The target is a polymerase beta nucleotidyltransferase domain-containing protein from the Microgenomates group.

Target sequence: MNINIDTKKLQDICETYDISYLGLFGSYAIGQEREDSDVDLLVDFNNTKSLLEKGRVLIELQNLFNREVDLVSRKNIKPSLKPFINNQLITLYGEK

Starting nanobody, numbered sequentially along the chain: QVQLVESGGGLVQAGGSLRLSCAASGYTSSIQIIGWFRQAPGKEREGVAAMTVRRGDTLYADSVKGRFTISRDKGKNTVYLQMDSLKPEDTATYYCAADTSDRFTLPSIHWGQGTQVTVSS

In silico complex, binder last:
């Protein structure tokens, strides 16, 4: 994985927005990313977030990674993709 | 101060389409995220679609993905919700909402007055 990010800022974002888990999957997790690849992130929250709050989280994470981010909630993963994603998931914050 | 005015609601048959508009005015440079919420009688207001202003990222509720599209004009002061393949369960008052945060002010959510969408079977 070739992403260099400010881990203290990552922790601050997750604490501010009550994120319980944040994990990397997709091309960046398996080392097949291109320069313009999105960063695929799996997110869980401790409590329900409004669509505006999720938008703010997205802005913060895109600033942190300095790349486009595709933010996916664990509950929204298609069942057929769960084994694939779980097998490649790299934890950035919290516990699986 | 930000002001949001919705338009384009109405009555439509199931399977039909409507396009909602939200005109933003006032201190619009403070808007970080703008989007659409809806509330049916007896239910809680729920997010439908949102867009980050700077990058144009879109977010959708699962119930509307593939059917609704949020977009904006090139002036970025008008935001649209294209609603296709409408279902009776989409019947609600639709509200435009904006999150107006910056590093020196507390987050503030501004709401429009709402526009009624009624989908008949």
């Amino acid at each position: 994985m070739n992403i260099n990010i400010d881990t203290k800022k990552l922790q601050d974002i997750c604490e501010t927005y009550d994120i319980s888990y944040l994990g990397l999957f997709g091309s960046y997790a398996i080392g097949q990313e291109r320069e313009d690849s999105d960063v695929d992130l799996l997110v869980d929250f401790n409590n329900t977030k409004s669509l505006l709050e999720k938008g703010r989280v997205l802005i913060e994470l895109q600033n942190l990674f300095n790349r486009e981010v595709d933010l996916v909630s664990r509950k929204n993963i298609k069942p057929s993709l769960k084994p694939f994603i779980n097998n490649q998931l790299i934890t950035l914050y919290g516990e699986k | 101060q930000v002001q949001l005015v919705e338009s384009g609601g109405g009555l439509v048959q199931a399977g039909g389409s409507l396009r909602l508009s939200c005109a933003a005015s006032g201190y619009t440079s403070s808007i970080q995220i703008i989007g659409w919420f809806r509330q049916a009688p007896g239910k809680e207001r729920e997010g439908v679609a949102a867009m980050t202003v700077r990058r144009g990222d879109t977010l959708y509720a699962d119930s509307v993905k593939g059917r609704f599209t949020i977009s904006r004009d090139k002036g970025k002061n008008t935001v649209y919700l294209q609603m296709d393949s409408l279902k009776p369960e989409d019947t609600a008052t639709y509200y435009c909402a904006a999150d107006t945060s910056d590093r020196f002010t507390l987050p503030s959510i501004h709401w429009g007055q709402g526009t009624q969408v009624t989908v008949s079977s």

Every structure and binding effect here is a computational prediction, and none has been measured.

The first variant makes I33→T in the binder's CDR1 and L59→A in CDR2. I33 lies against the target's helical residues L52, G55, R56 and I59, while L59 covers target L51, K54 and G55. This binder is predicted to perform far worse than the starting nanobody, which remains the working design. No reliable pose emerges. Both mutations remove nonpolar surface from the interface, a plausible cause, though their effects can't be separated.

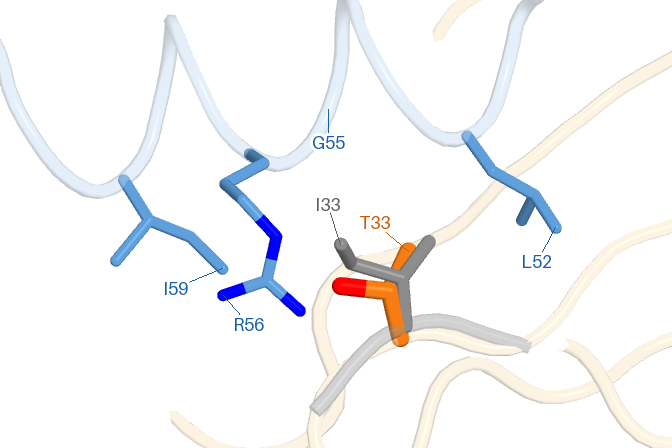
I33→T laid onto the earlier pose near target L52, G55, R56 and I59, with the old side chain gray, the new one orange and target residues blue. The close-ups each come from a single predicted structure, whose polar contacts are dashed; the text goes by what most predictions agree on, which may be fewer bonds.

Next come A50→I and L59→W, in CDR2. Both original residues touch target L51, and L59 also reaches K54 and G55. As a result of the pair, predicted affinity is lost. The binder's placement becomes uncertain, perhaps because two enlarged side chains compete for space beside L51.

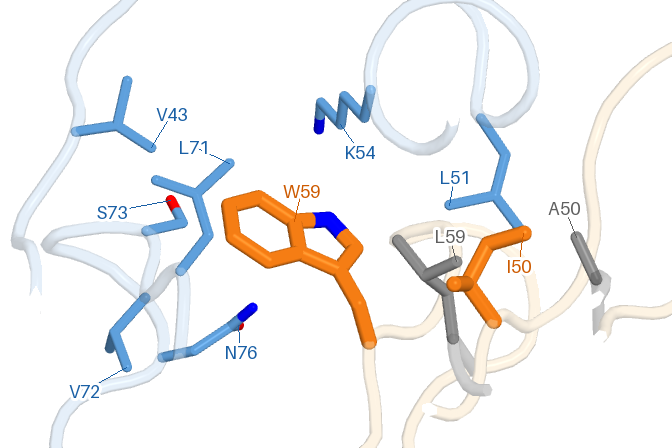
L59→W and A50→I, with target residues including L51, K54, L71 and N76.

D57→E and L59→M also sit in CDR2. D57 rests on target L58 and hydrogen-bonds to Q62, close to the like-charged E68, while L59 holds its patch around target K54. The pair is worth a look because it severely impairs modelled binding. There is no dependable pose to inspect, but a longer acid may bring its charge nearer E68, and flexible methionine may fit less snugly than leucine.

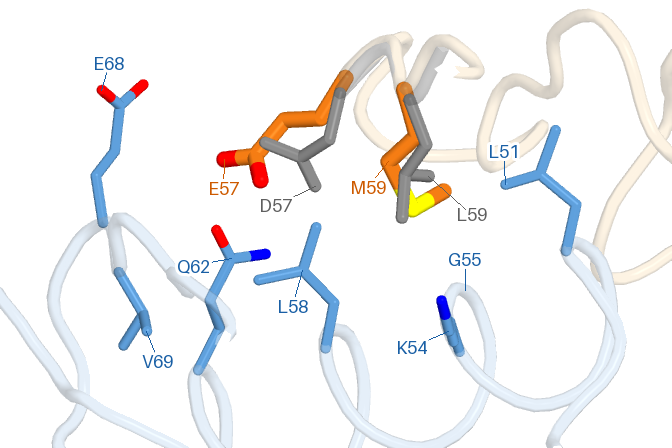
L59→M and D57→E overlaid on the earlier pose, with target residues including L51, K54, L58, Q62 and E68.

L59→V changes only the binder's contact with target L51, K54 and G55. Computed affinity drops sharply relative to the working design, and the binder finds no clear pose. Valine is still hydrophobic, but it is shorter and branches closer to the backbone, so this site seems to need leucine's reach and shape.

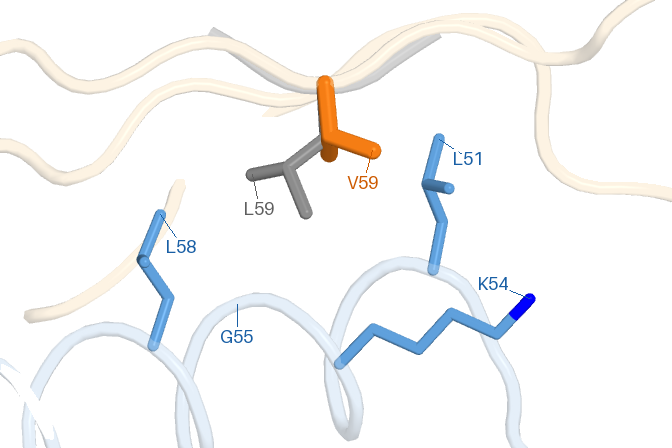
L59→V placed on the earlier pose beside target L51, K54, G55 and L58.

A50→Y and T52→L replace CDR2 residues that touch target L51 and I59, respectively. Set against the working design, predicted affinity comes out far behind. No convincing complex forms in the model. Both side chains grow, so crowding against the target helix is a reasonable guess.

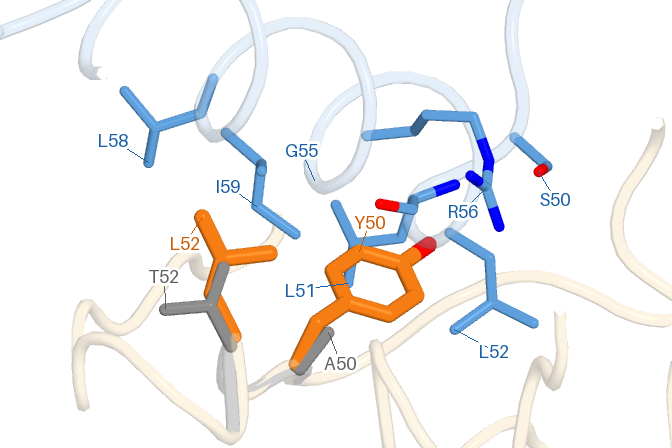
A50→Y and T52→L on the earlier pose, with target residues including L51, L52, G55 and I59.

Q32→I changes a CDR1 residue that only grazes target R56 and I59. It comes with D99→Y in CDR3, where the aspartate contacts target L52 and forms a salt bridge with R56. The binder bearing both is expected to underperform the working design by a wide margin. Its pose is unresolved. Tyrosine can't supply the negative charge that pairs with R56, which may be the problem, though Q32→I could contribute.

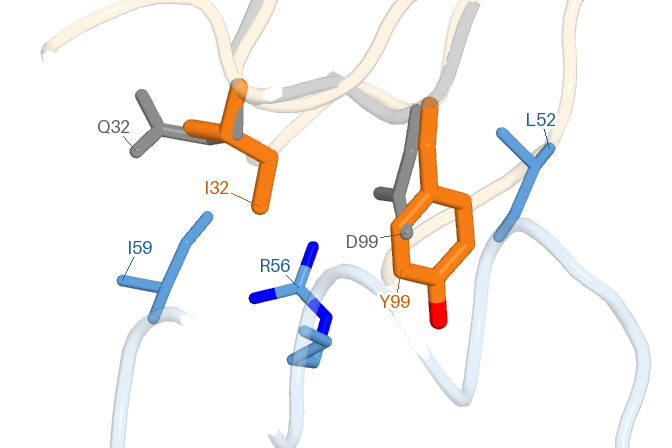
D99→Y and Q32→I overlaid on the earlier pose near target L52, R56 and I59.

S101→K and P107→Q are both in CDR3. S101 hydrogen-bonds to target R56, while P107 has no lasting target contact. With these mutations, predicted affinity is gained, and both enter the working design. Neither new side chain holds a steady contact, and binder L59 loses its contact with target G55, so the contacts don't explain the gain. Replacing proline might let the loop settle differently.

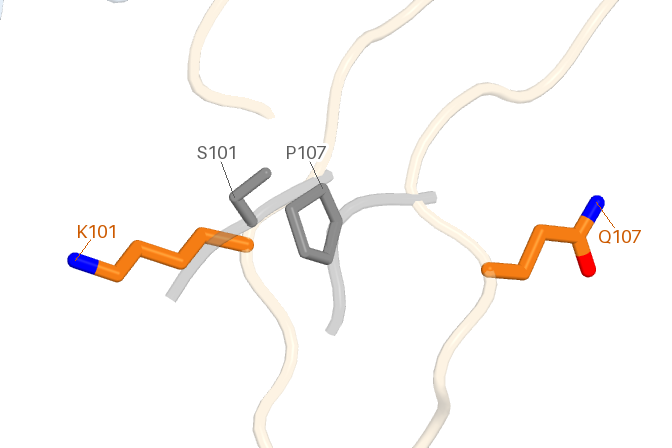
P107→Q and S101→K, with the old binder laid onto the new pose.

D99→N acts alone on the aspartate that now lies against target L52 and R56 and keeps its salt bridge to the latter. It deserves attention because it greatly weakens predicted binding, leaving no trustworthy pose. Asparagine is nearly the same size but neutral, which points to the charge as the important feature.

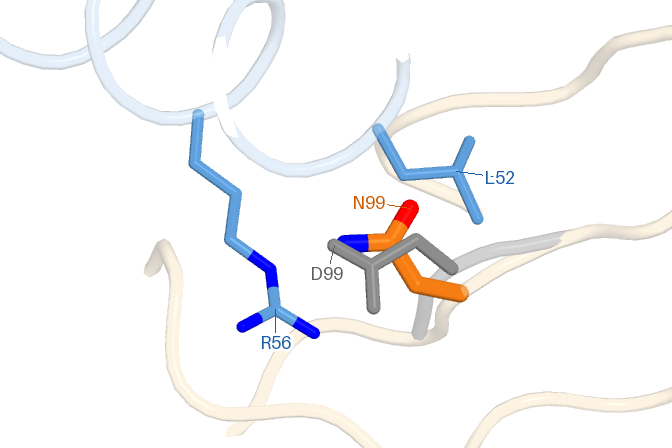
D99→N on the earlier pose beside target L52 and R56.

T52→D replaces the binder threonine that leans on target I59. Modelled affinity falls far below that of the working design, and the binder can't be placed with confidence. Aspartate lacks threonine's methyl group and would put a charge against a hydrophobic side chain, probably a poor fit.

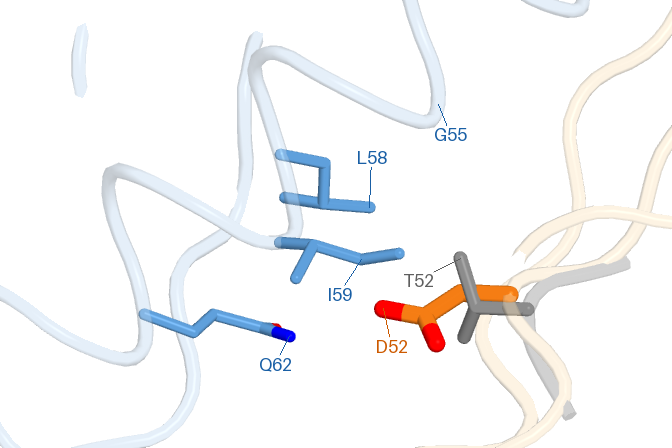
T52→D placed on the earlier pose near target G55, L58, I59 and Q62.

F104→G removes a CDR3 ring that has no consistent contact with the target. Its predicted affinity comes out ahead, so G104 joins the working design. Glycine makes no steady contact either, although binder L59 regains target G55. The benefit may be indirect, through greater backbone freedom in the loop.

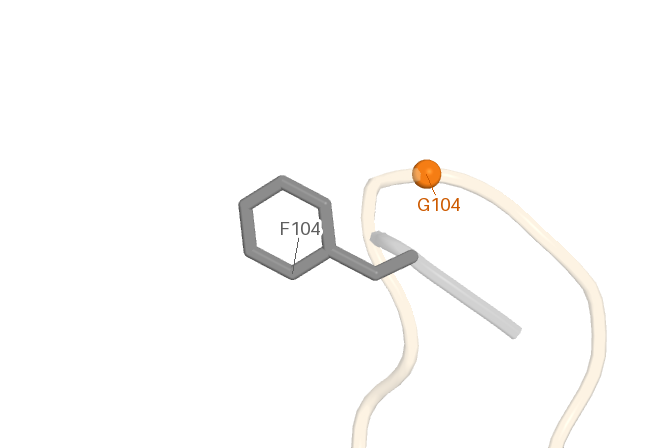
F104→G, with the previous binder superimposed on the new pose.

I33→M is paired with K101→Q. Binder I33 sits against target L52, G55, R56 and I59, whereas K101 just brushes R56. This variant is predicted to do much worse than the working design and has no settled pose. I33 has more packing to lose, making it the likelier culprit, but the pair doesn't establish that.

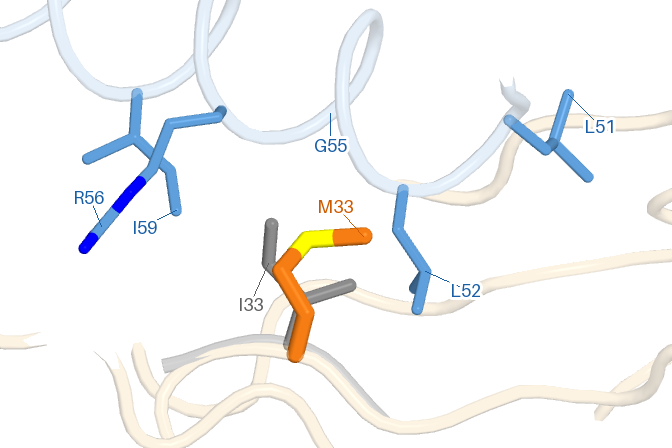
I33→M with target L51, L52, G55, R56 and I59.

K101→L and T105→G alter CDR3, where K101 lightly touches target R56 and T105 has no stable contact. The result is a loss of predicted affinity. Both new residues skim R56 and binder S108 gains a hydrogen bond to it, while binder L59 slips off target G55. The extra bond apparently doesn't offset the altered packing or a looser loop.

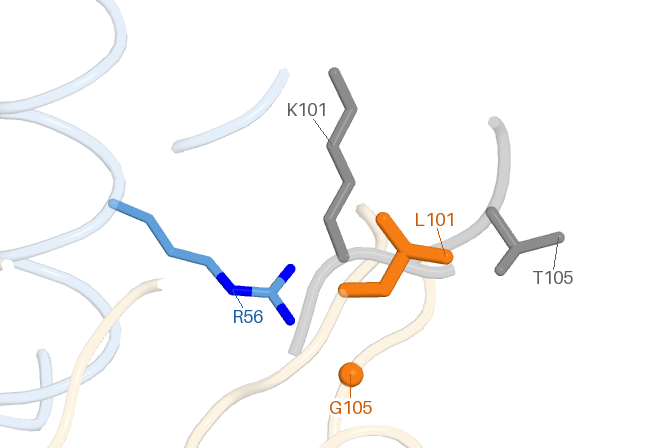
K101→L and T105→G beside target R56.

T52→S trims the binder residue touching target I59, and A97→E changes a CDR3 residue at the edge of target L52. The combination is instructive because it badly impairs computed binding. With no reliable pose, the lost methyl group and a new charge beside leucine both remain plausible causes.

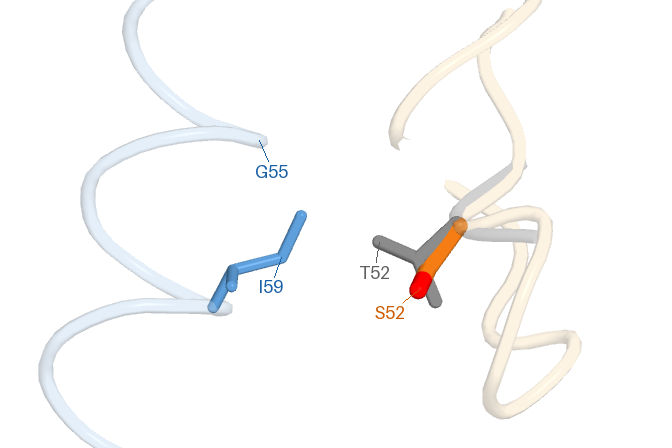
T52→S overlaid on the earlier pose near target G55 and I59.

D57→N comes with K101→R. Binder D57 contacts target L58 and hydrogen-bonds to Q62, and K101 makes only glancing contact with R56. Predicted affinity increases, and both mutations are carried into the working design. N57 keeps the old contacts and adds a hydrogen bond to target E68, while R101 has no persistent contact. An amide can donate a hydrogen bond to a carboxylate that aspartate would repel. That is an attractive explanation, although N57 isn't tested alone.

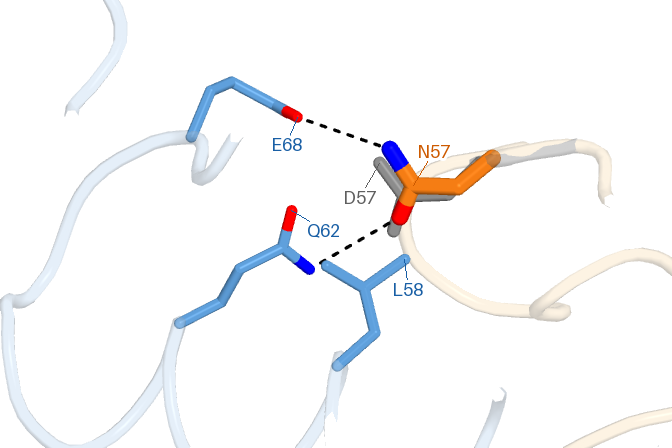
D57→N with target L58, Q62 and E68.

N57→E and S108→T follow. Binder N57 engages target L58, Q62 and E68, and S108 in CDR3 grazes R56. Against the working design, expected affinity comes out far behind. E57 retains L58 and Q62 but loses the bond to E68, T108 makes no steady contact, and binder L59 loses target G55. Repulsion from E68 would fit both variants that put glutamate here.

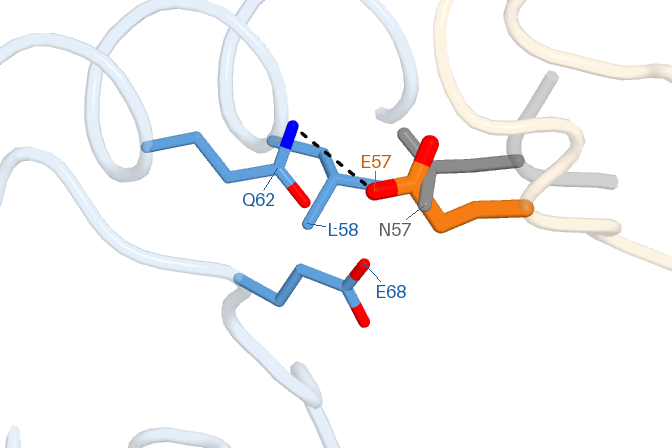
N57→E with target L58, Q62 and E68.

T52→Y changes the binder's contact with target I59, and R101→N replaces a residue with no regular target partner. The binder bearing them is predicted to fall well short of the working design, a large loss, and its pose is uncertain. A ring may be too bulky here. Every replacement for T52 so far accompanies a loss, suggesting a close fit for threonine.

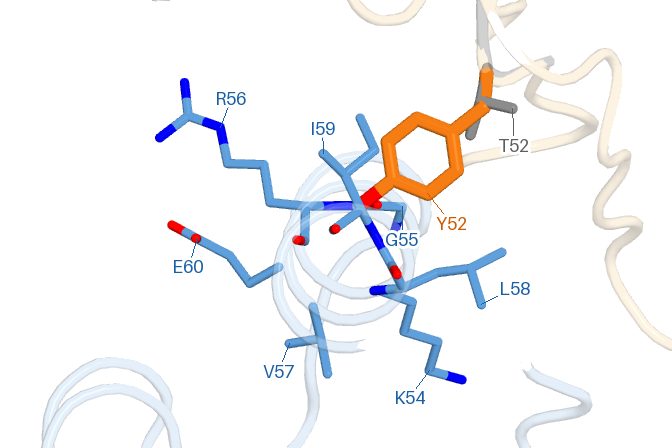
T52→Y on the earlier pose, alongside target residues K54 through E60.

L59→F replaces the leucine covering target L51, K54 and G55, while R101→Y changes the arginine that has no steady contact. A great deal of predicted affinity is lost as a result. F59 keeps K54 and G55 but trades L51 for L58, and Y101 settles against target R56. Leucine's particular shape again seems hard to replace, though the tyrosine may share the blame.

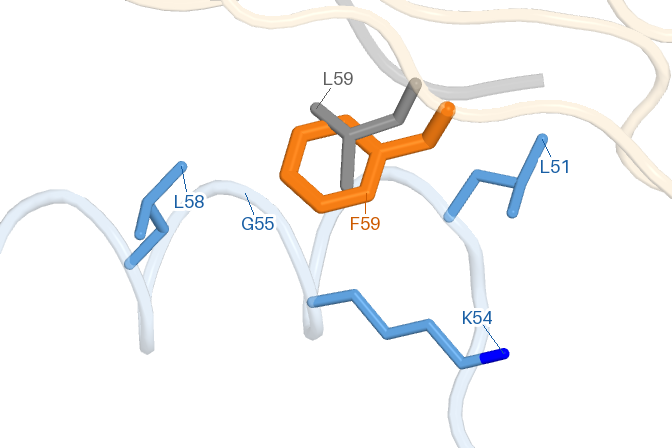
L59→F with target L51, K54, G55 and L58.

D102→S removes a CDR3 charge that has no sustained contact with the target. It is worth a look because it leaves predicted binding about where it was, and the working design keeps D102. Serine makes no steady contact either. Binder Q32 gains a hydrogen bond to target R56, with no evident benefit.

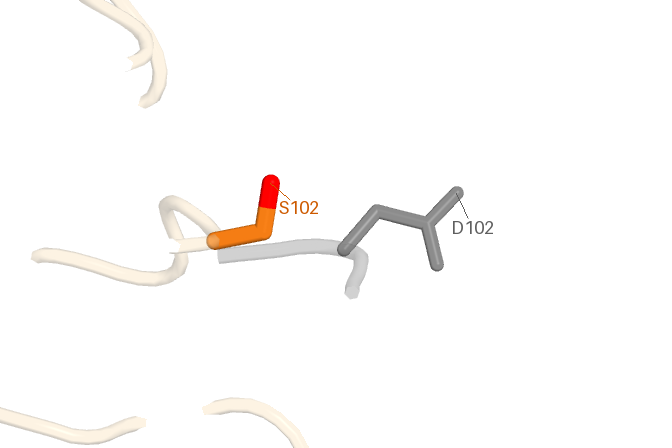
D102→S, with the old binder laid onto the new pose.

The best design overall carries D57→N, S101→R (by way of lysine), F104→G and P107→Q. It is predicted to bind far better than the starting nanobody, with moderate confidence in the modelled interface.

Final sequence: QVQLVESGGGLVQAGGSLRLSCAASGYTSSIQIIGWFRQAPGKEREGVAAMTVRRGNTLYADSVKGRFTISRDKGKNTVYLQMDSLKPEDTATYYCAADTRDRGTLQSIHWGQGTQVTVSS

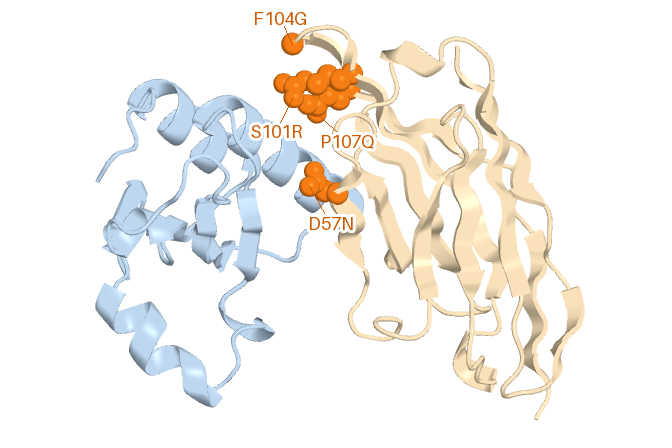
The whole final complex, with the target pale blue, the binder pale orange and side chains that differ from the start as orange spheres.

For this target, the predictions favor closely fitted, mostly nonpolar packing along its helical stretch from L51 to I59. Keep binder L59 against target L51, K54 and G55, and binder T52 against target I59, as single mutations support both. Keep binder I33 across target L52, G55, R56 and I59 too, although that evidence comes from paired mutations. Binder F37 and I109 add hydrophobic cover for target L52 but are never varied.

Around that core, the predictions favor a negative charge at binder position 99 to pair with target R56, and a neutral amide at 57 to hydrogen-bond with target Q62 and E68. In the final model, binder R55 also forms a salt bridge with E68, and Q107 hydrogen-bonds to R56. CDR3 positions 101, 104 and 107 offer room for change, with a basic residue, glycine and glutamine favored there, though only the glycine's effect is isolated. The predictions argue against resizing the core side chains, putting charge against the hydrophobic patch, neutralizing D99 or pointing an acid at target E68.